# Editing a nanobody against a Tlde1 domain

The target is a Tlde1 domain-containing protein from Pasteurellaceae.

Target sequence: MNLYRFADNVQNWVDLLGLARCNYSITNHSFSCKAENPKEEIRIHSIDSSCIHSGRGEHRNNINSVNERKYGPIWPGKFNMAPNTKPERLGKNWYALQEENWGKLDSILYMLHLKRGGANLHLGRESHGCITVSEKENCKKEYNNLINLLNRELESGYKNMLEVTE

Starting nanobody, numbered sequentially like the target: EVQLVESGGGLVQPGGSLRLSCAASDYLSLGDPMGWYRQAPGKGREFVAAIFSDGETIYADSVKGRFTISRDNSKNTVYLQMNSLRAEDTAVYYCAAVDEYYPPKEYWGQGTQVTVSS

Computed backbone of the complex, before any changes:
Amino acid sequence: MNLYRFADNVQNWVDLLGLARCNYSITNHSFSCKAENPKEEIRIHSIDSSCIHSGRGEHRNNINSVNERKYGPIWPGKFNMAPNTKPERLGKNWYALQEENWGKLDSILYMLHLKRGGANLHLGRESHGCITVSEKENCKKEYNNLINLLNRELESGYKNMLEVTE
Amino acid sequence: EVQLVESGGGLVQPGGSLRLSCAASDYLSLGDPMGWYRQAPGKGREFVAAIFSDGETIYADSVKGRFTISRDNSKNTVYLQMNSLRAEDTAVYYCAAVDEYYPPKEYWGQGTQVTVSS
Repeated sequence: MNLYRFADNVQNWVDLLGLARCNYSITNHSFSCKAENPKEEIRIHSIDSSCIHSGRGEHRNNINSVNERKYGPIWPGKFNMAPNTKPERLGKNWYALQEENWGKLDSILYMLHLKRGGANLHLGRESHGCITVSEKENCKKEYNNLINLLNRELESGYKNMLEVTE
Repeated sequence: EVQLVESGGGLVQPGGSLRLSCAASDYLSLGDPMGWYRQAPGKGREFVAAIFSDGETIYADSVKGRFTISRDNSKNTVYLQMNSLRAEDTAVYYCAAVDEYYPPKEYWGQGTQVTVSS
């Protein structure tokens, strides 16, 4: 199938695939979100690829490691992005990445260590399956701008959906 | 920090009953389920029963009809009523819960021994 025939640009491809307005590529370690509220002046927020990664060591940004429970990168899929409600435990401005079709049986499989879960978006140095943004000053600024967008969109009633791709 | 404390284990004859309790030191507001898992010597940990915040319960096939999980939200306590106990139910029973809204924090109790022996 010719990719150009299916989608002429990223905007059209995202529309064909549903409601995901944030995208993370594992191998390119690239992150972007489109604002959904028409009142937002800056329509696209991105984090420089030098600022962001997922996975640790030889598994960092490695699509072949998505089944590595402990050190693999985040895995492909669609995730609801929900803000952290316990900042005293995790620090401010963490976002939970909740798989869209997570059912009750998945929670049991997770507790048995048979299914990966519990991914987050956060500032930090190391990733255990999270999407992690560097704490360097320029990277932290981009991250805070993104979090401010996500918070404003949520407060205005818009969903924060993330699609993770290879 | 949330702590889970189990009680009610012990030695019982085949066909007997036990009631396990799991008290949480704080209400788990962001995640569910709460549940019971068990591990026999030399075996992996296996699922026994879970109860979700909406009241739905799920049981392993091996315990359906014999075990009942229930929850008292006013006491932050989950119970496992175990009836018609068999030798193969002998294991350490663990209470467990998860918080879904930040890096997954698995909360496990210390375990309570259940021994079914004639």

Every structure and binding effect described here is a computed prediction; none is measured.

## CDR2 and the base of CDR3

Would we regret ordering Phe52Leu with Asp99Thr? Probably: predicted binding is far worse. In the starting binder, Phe52 in CDR2 rests against the target's Lys104, while Asp99 in CDR3 has no lasting contact. The variant yields no reliable complex, so we cannot tell which edit matters. The starting design remains the reference, the best so far.

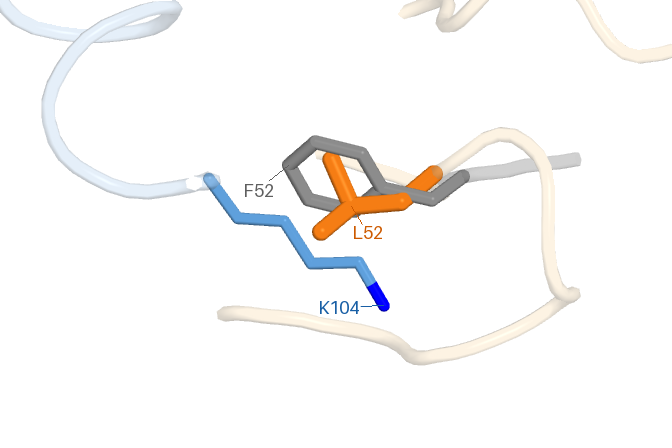
Phe52Leu, overlaid on the earlier pose, by target Lys104, with the old side chain gray, the new one orange and target residues blue. Throughout, dashed lines are the polar contacts of just the one model drawn; the text counts only contacts that most of the models share.

Where does Ile58Met with Glu100Asp land relative to the reference? Far above it, by prediction. In CDR2, Met58 keeps isoleucine's contacts with the target's Leu105 and Ile108 and also reaches Lys104. In CDR3, Glu100 has no steady partner, but the shorter Asp100 forms a salt bridge with target Lys86.

The binder also shifts: its Tyr101 meets target Arg89, while its Tyr102 lies against target Ala96 and makes a backbone hydrogen bond to Asn84. A better-seated CDR3 may explain the gain, though neither edit is tested alone. Both are carried forward as the new reference.

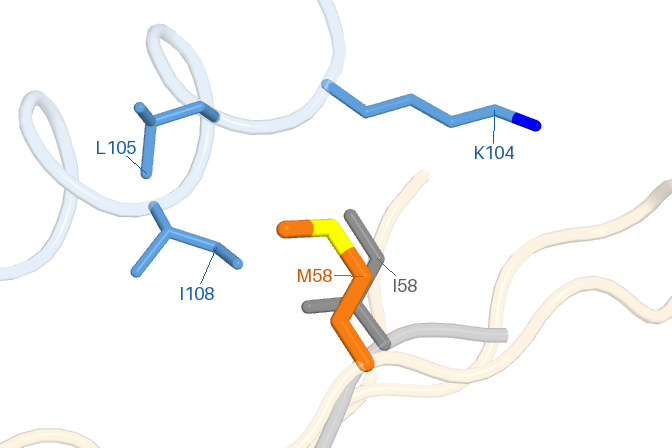
Ile58Met beside target Lys104, Leu105 and Ile108.

Could Phe52Ile with Ala96Leu weaken the interaction? Yes, it likely weakens it greatly. The binder's Ala96, at the base of CDR3, only grazes target Met111, and a leucine there may be crowded. Isoleucine at 52 removes the flat ring lying against target Lys104. No dependable pose emerges, as in the other trial with an aliphatic residue at 52.

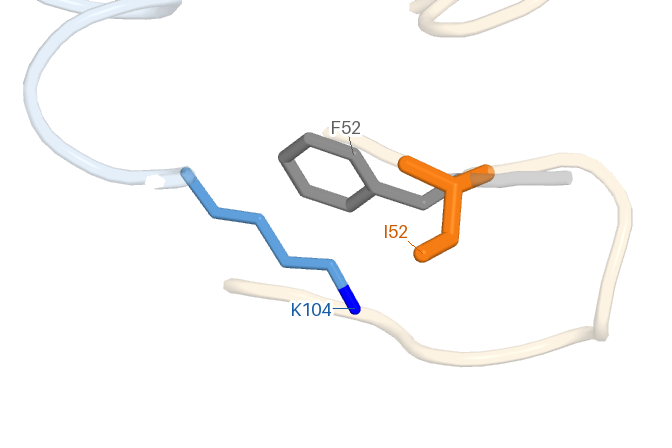
Phe52Ile, overlaid on the earlier pose, near target Lys104.

Are Asp99Lys and Tyr107Arg, both in CDR3, a help, a hindrance or neither? A large hindrance, the prediction says. In the reference, the binder's Asp99 pairs with target Arg89, and its Tyr107 has no steady contact. The variant has no credible pose. Adding two positive side chains near a target surface bearing Lys86 and Arg89 plausibly causes repulsion.

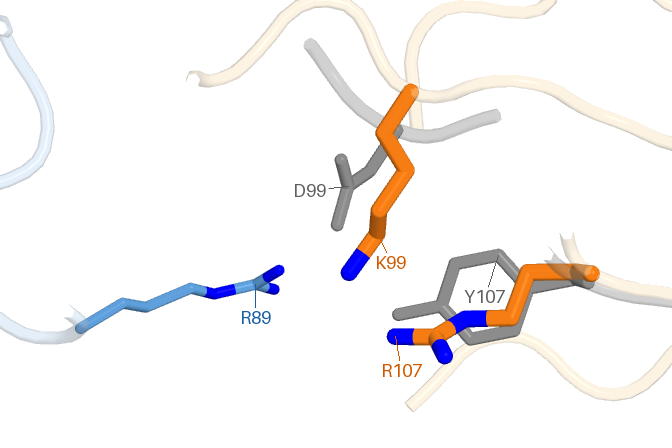
Asp99Lys and Tyr107Arg, overlaid on the earlier pose, with target Arg89.

What happens to binding when the binder carries Asp99Glu and Tyr102Ala? It probably deteriorates. The longer Glu99 bridges to both Lys86 and Arg89 of the target. But Tyr102, at the tip of CDR3, normally lies against target Ala96, Leu97, Gln98 and Gly118, with hydrogen bonds to Asn84 and the Leu97 backbone. Of these partners alanine keeps only Ala96, adding backbone bonds to Thr85 as the pose moves. The extra salt bridge apparently cannot pay for the missing ring.

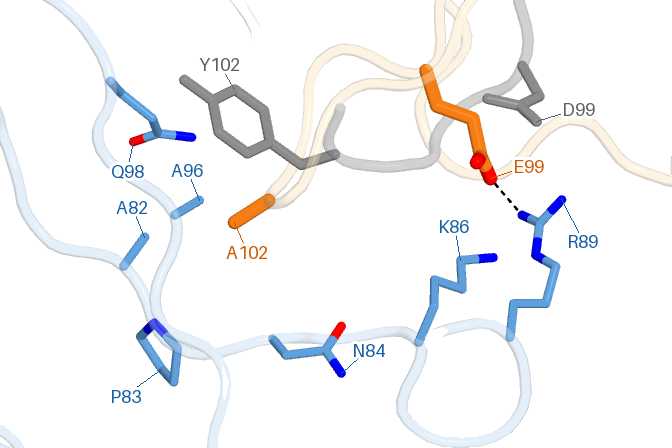
Tyr102Ala and Asp99Glu among target Asn84, Lys86, Arg89, Ala96 and Gln98.

## Facing the target's Lys104 to Met111 helix

Is Ala97Ile with Val98Ile an order we would regret? Probably, since modelled binding gets worse. At the start of CDR3, Ile97 still only brushes the target, while Ile98 adds target Ser107 to valine's contact with Met111. The binder shifts, and its Asp32 gains salt bridges to target Lys86 and Arg89. However, Met58, Tyr101 and Tyr102 lose their respective contacts with target Lys104, Arg89 and Asn84. The added bulk may push the binder out of its better fit.

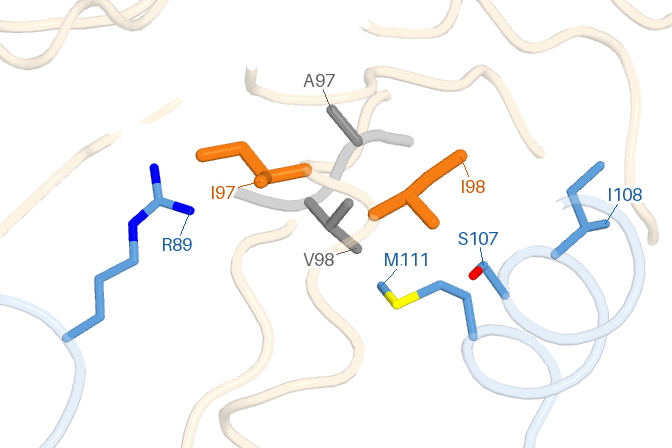
Val98Ile and Ala97Ile with target Arg89, Ser107, Ile108 and Met111.

Where do Asp54Leu and Glu56Met leave us against the reference? Far below it in predicted binding. These two CDR2 acids both form salt bridges with target Lys104, and Glu56 also lies along its side chain. Hydrophobic replacements cannot balance the lysine's charge, a likely reason that no convincing complex forms.

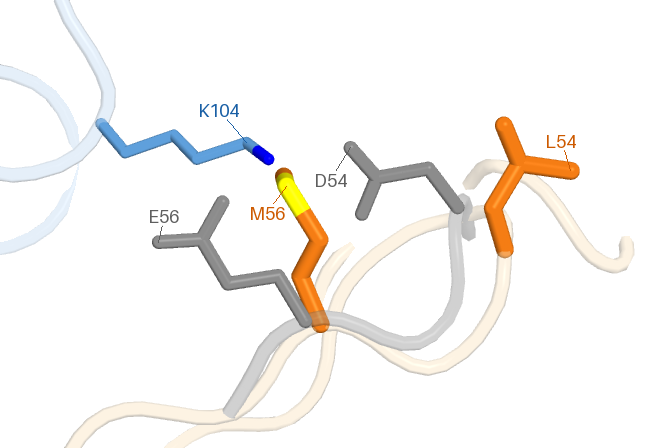
Glu56Met and Asp54Leu, overlaid on the earlier pose, around target Lys104.

Might Ala50His with Val98Trp weaken the interaction? Yes, that is the expectation. His50 in CDR2 touches target Ile108 just as alanine does, and Trp98 touches target Met111 just as valine does. The larger side chains find no new partners, while the binder's Glu106 loses contact with target Tyr110. Small residues seem sufficient against this helix.

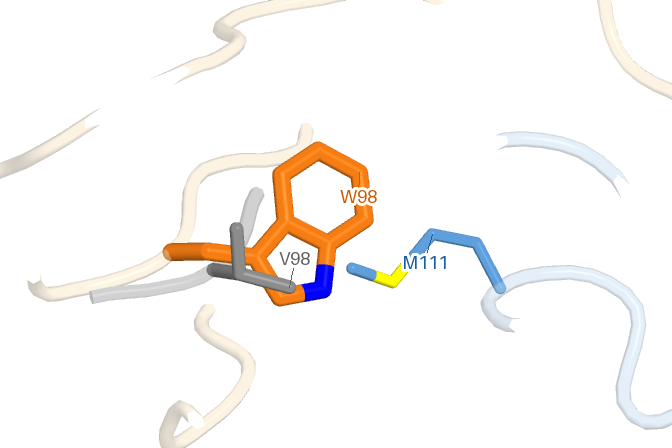
Val98Trp against target Met111.

## The tip of CDR3 and its neighbors

What is the verdict on Tyr102Met with Tyr107Glu? A predicted hindrance. Met102 touches target Asn84, Leu90 and Ala96 in a shifted pose, but loses tyrosine's hydrogen bonds and its contacts with Leu97, Gln98 and Gly118. The binder's Glu107 merely skims target Met111. A flexible chain with no hydroxyl looks like a poor substitute for the phenol ring.

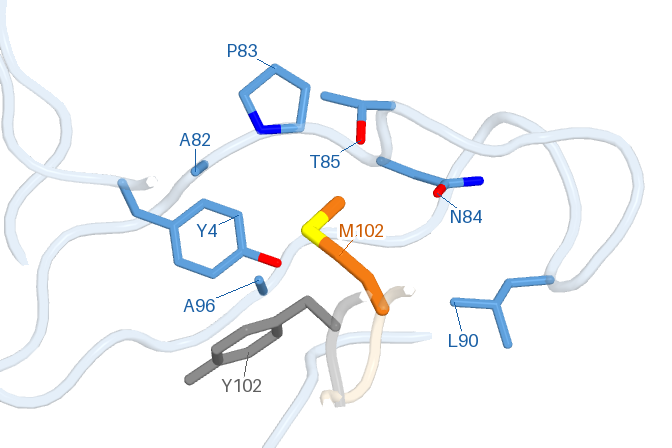
Tyr102Met among target residues including Asn84, Leu90 and Ala96.

How does binding respond to Asp99Ser with Pro103His? It probably declines. Ser99 gives up the salt bridge to target Arg89. His103 keeps proline's contact with target Leu90 and trades Gly118 for Asn84 and Ala96. The pose shifts, and the binder's unedited Tyr102 loses both hydrogen bonds. Proline restricts the backbone, so it may be what holds that tyrosine in place.

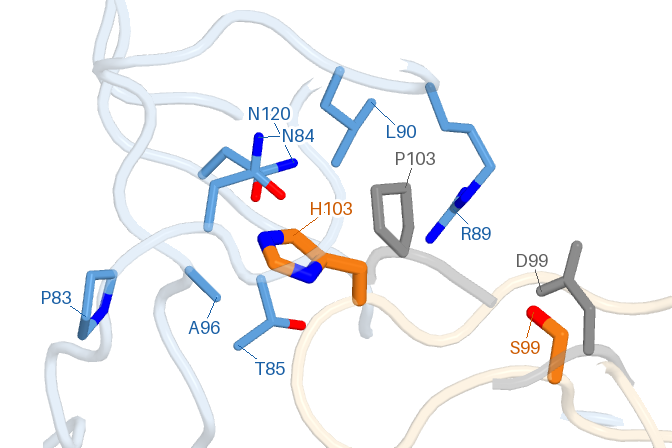
Pro103His and Asp99Ser with target Asn84, Arg89, Leu90 and Ala96.

Would we be sorry to order Tyr101Ile with Tyr102Ile? Probably; computed binding is worse. Ile101 keeps tyrosine's contacts with target Lys86 and Arg89 and adds Leu90. Ile102, however, retains only target Ala96 and makes no hydrogen bonds. The contacts point to position 102 as the likelier cost.

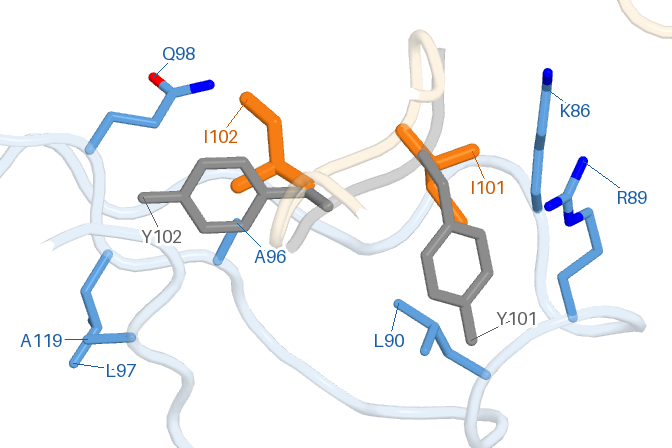
Tyr102Ile and Tyr101Ile near target Lys86, Arg89, Leu90, Ala96, Leu97 and Gln98.

Where does Asp99Trp with Tyr101Trp land? About on par with the reference in predicted binding, and it is not carried forward. Trp99 has no steady contact, and Trp101 leaves target Lys86 and Arg89 for the target's Trp102, Ser107 and Tyr110. The binder's Tyr102 loses its bond to target Leu97, while its Phe52 gains target Ile108. New packing may offset the losses, and this trial suggests that the Asp99 salt bridge is not essential.

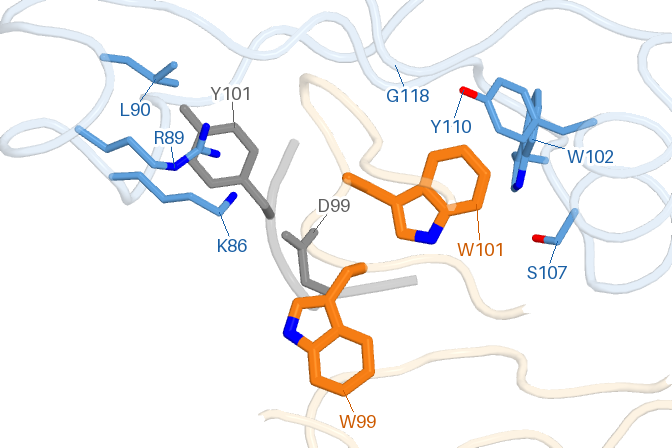
Tyr101Trp and Asp99Trp with target Lys86, Arg89, Trp102, Ser107 and Tyr110.

Could Phe52Tyr with Tyr102Asp loosen the complex? Yes, it likely does. Tyr52 stays against target Lys104 and adds a hydrogen bond to its backbone. As the pose shifts, Asp102 leaves the target strand running from Ala96 to Gln98, instead touching Lys86, hydrogen bonding to Thr85 and pairing with Arg89. These new polar contacts seem not to replace the ring's broad fit.

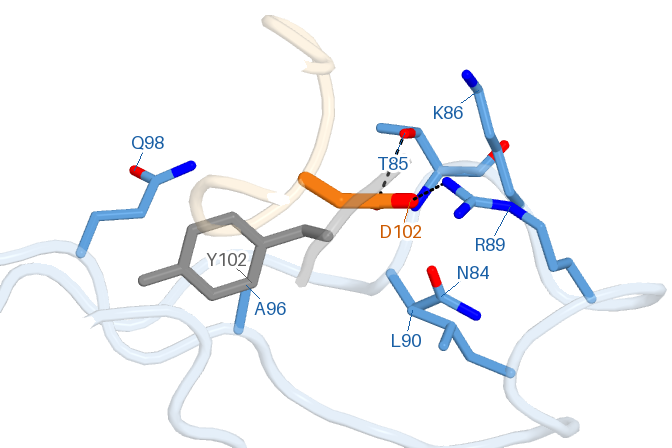
Tyr102Asp among target Asn84, Thr85, Lys86, Arg89, Ala96 and Gln98.

Do Asp100Tyr and Tyr102Asp help, hinder or do neither? They are predicted to hinder. Tyr100 exchanges the salt bridge to target Lys86 for contact with the target's Trp102, and Asp102 ends up by target Trp94 and Cys130. The binder moves, and its Tyr101 loses target Lys86 and Arg89. The loop has the same composition as before, which suggests that the placement of acid and ring is what counts.

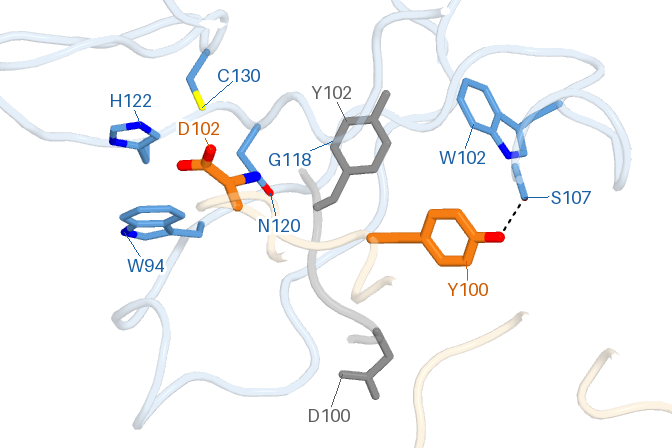
Tyr102Asp and Asp100Tyr, with the old binder overlaid on the new pose, near target Trp94, Trp102 and Cys130.

## Across the CDR loops

What becomes of binding with Asp54Gln and Glu106Ile? It probably deteriorates sharply. The binder's Asp54 pairs with target Lys104. Its Glu106, late in CDR3, pairs with target Arg69, hydrogen bonds to His113 and lies against Tyr110 and Met111. Neither replacement is charged, and no trustworthy pose is found. Losing two separate charge pairs is a plausible cause, though we cannot divide the blame.

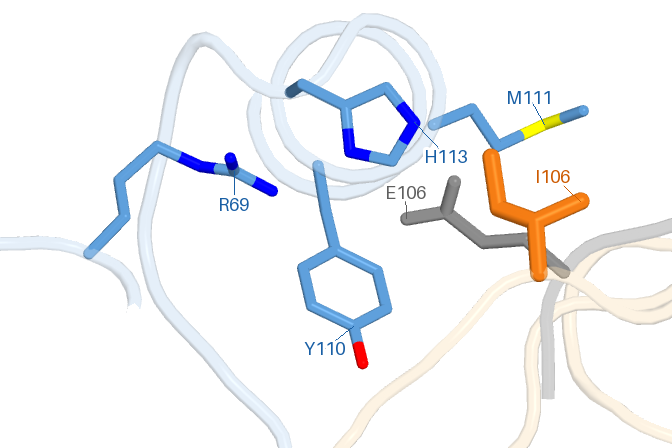
Glu106Ile with target Arg69, Tyr110, Met111 and His113.

Would ordering Tyr102Trp with Pro104Tyr bring regret? Probably, as predicted binding falls. Tyr104 keeps proline's backbone hydrogen bond to target Tyr110 and adds packing against that residue and the target's Trp102. The binder's new tryptophan also touches target Trp102, but keeps only Gln98 of tyrosine's partners. The binder's Tyr101 leaves target Lys86 and Arg89 for Asn84. Two bulkier residues may rearrange the tip unfavorably.

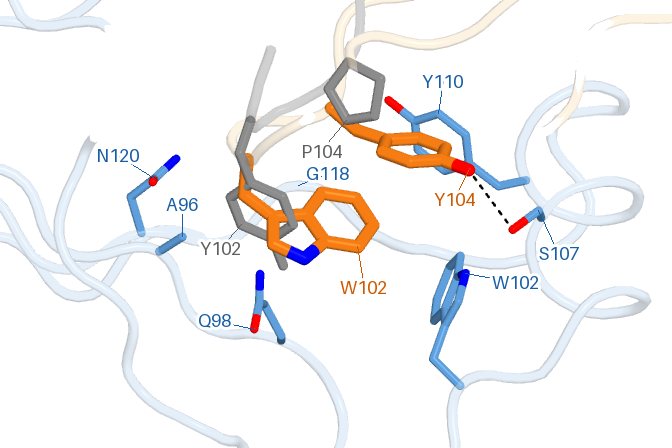
Tyr102Trp and Pro104Tyr near target Ala96, Gln98, Trp102 and Tyr110.

Where does Met58Glu with Tyr101Glu stand relative to the reference? Above it, by prediction. Glu58 keeps only target Ile108 of methionine's three partners. Glu101 stays against target Lys86, loses Arg89 and sits near the like-charged Glu88. The binder's Asp100 gains packing on target Lys86, while its Glu106 loses target Tyr110.

These contacts do not readily explain the gain. Extra negative charge may suit a target face rich in lysine and arginine, even without new salt bridges. Both edits enter the reference.

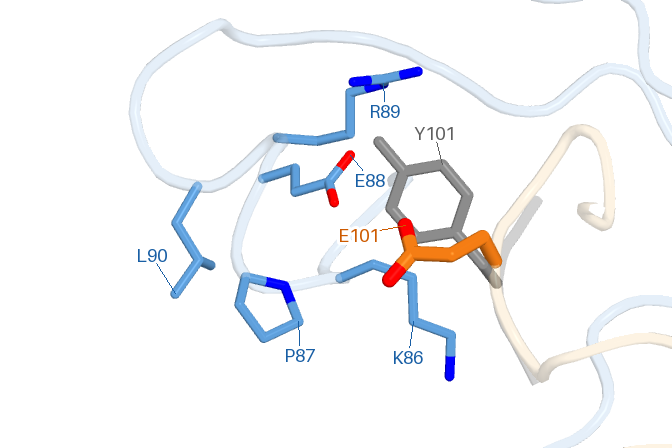
Tyr101Glu beside target Lys86, Glu88 and Arg89.

Could Pro33Arg with Tyr102Trp weaken the interaction? Yes, it is expected to. Arg33 in CDR1 touches target Ser107, as proline does. The binder's Trp102 preserves tyrosine's packing and its bond to target Asn84, but swaps hydrogen bonds to Asn120 and Leu97 for one to the Ala119 backbone. The binder's Asp100 loses target Lys86, and its Ala50 loses target Ile108. Either the bigger ring or the added positive charge could be responsible.

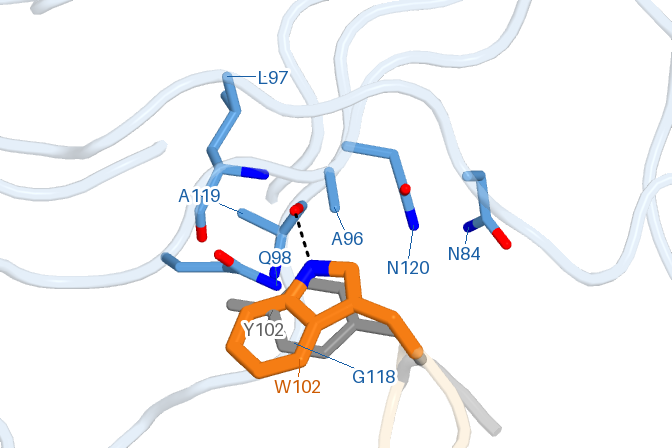
Tyr102Trp with target Asn84, Ala96, Leu97, Gln98, Gly118, Ala119 and Asn120.

## What this target wants from a binder

The best design overall carries Ile58Glu, Glu100Asp and Tyr101Glu. It is predicted to bind far better than the start, with a confidently modelled interface.

Final sequence: EVQLVESGGGLVQPGGSLRLSCAASDYLSLGDPMGWYRQAPGKGREFVAAIFSDGETEYADSVKGRFTISRDNSKNTVYLQMNSLRAEDTAVYYCAAVDDEYPPKEYWGQGTQVTVSS

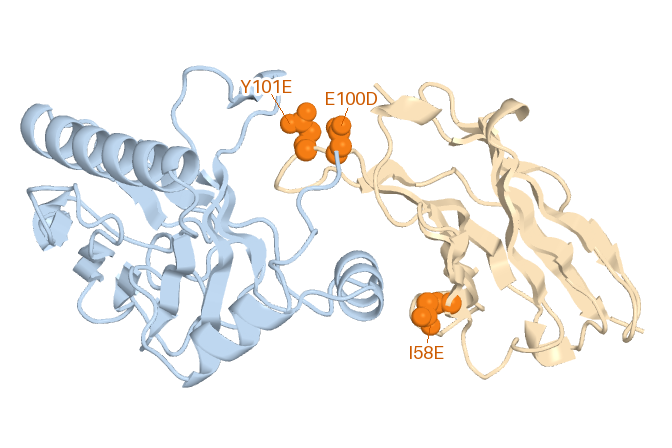
The final complex, with the target pale blue, the binder pale orange and side chains that differ from the start as orange spheres.

The predictions favor acids facing the target's positive residues: the binder's Asp54 and Glu56 at Lys104, Asp100 at Lys86, and Glu106 at Arg69. Glutamate is also accommodated at binder positions 58 and 101, while Asp99 appears more negotiable.

They favor tyrosine at binder position 102, where a ring can cover the target's Ala96 to Gln98 and a hydroxyl can reach its backbone. Every variant replacing it fares worse, although each carries a second edit. The neighboring Pro103 and Pro104 seem worth keeping to shape the loop.

Against the target helix, they favor an aromatic ring at binder position 52 and small residues at 50 and 96 to 98. The binder's framework residues Tyr37, Phe47 and Trp108, never edited, cover the target's hydrophobic Ile108, Met111 and Leu112.

The predictions argue against adding positive charge, neutralizing the acids that meet target Lys104 and Arg69, and crowding the helix. They also show that a new contact is no guarantee of improvement, especially when the binder's Tyr102 is displaced.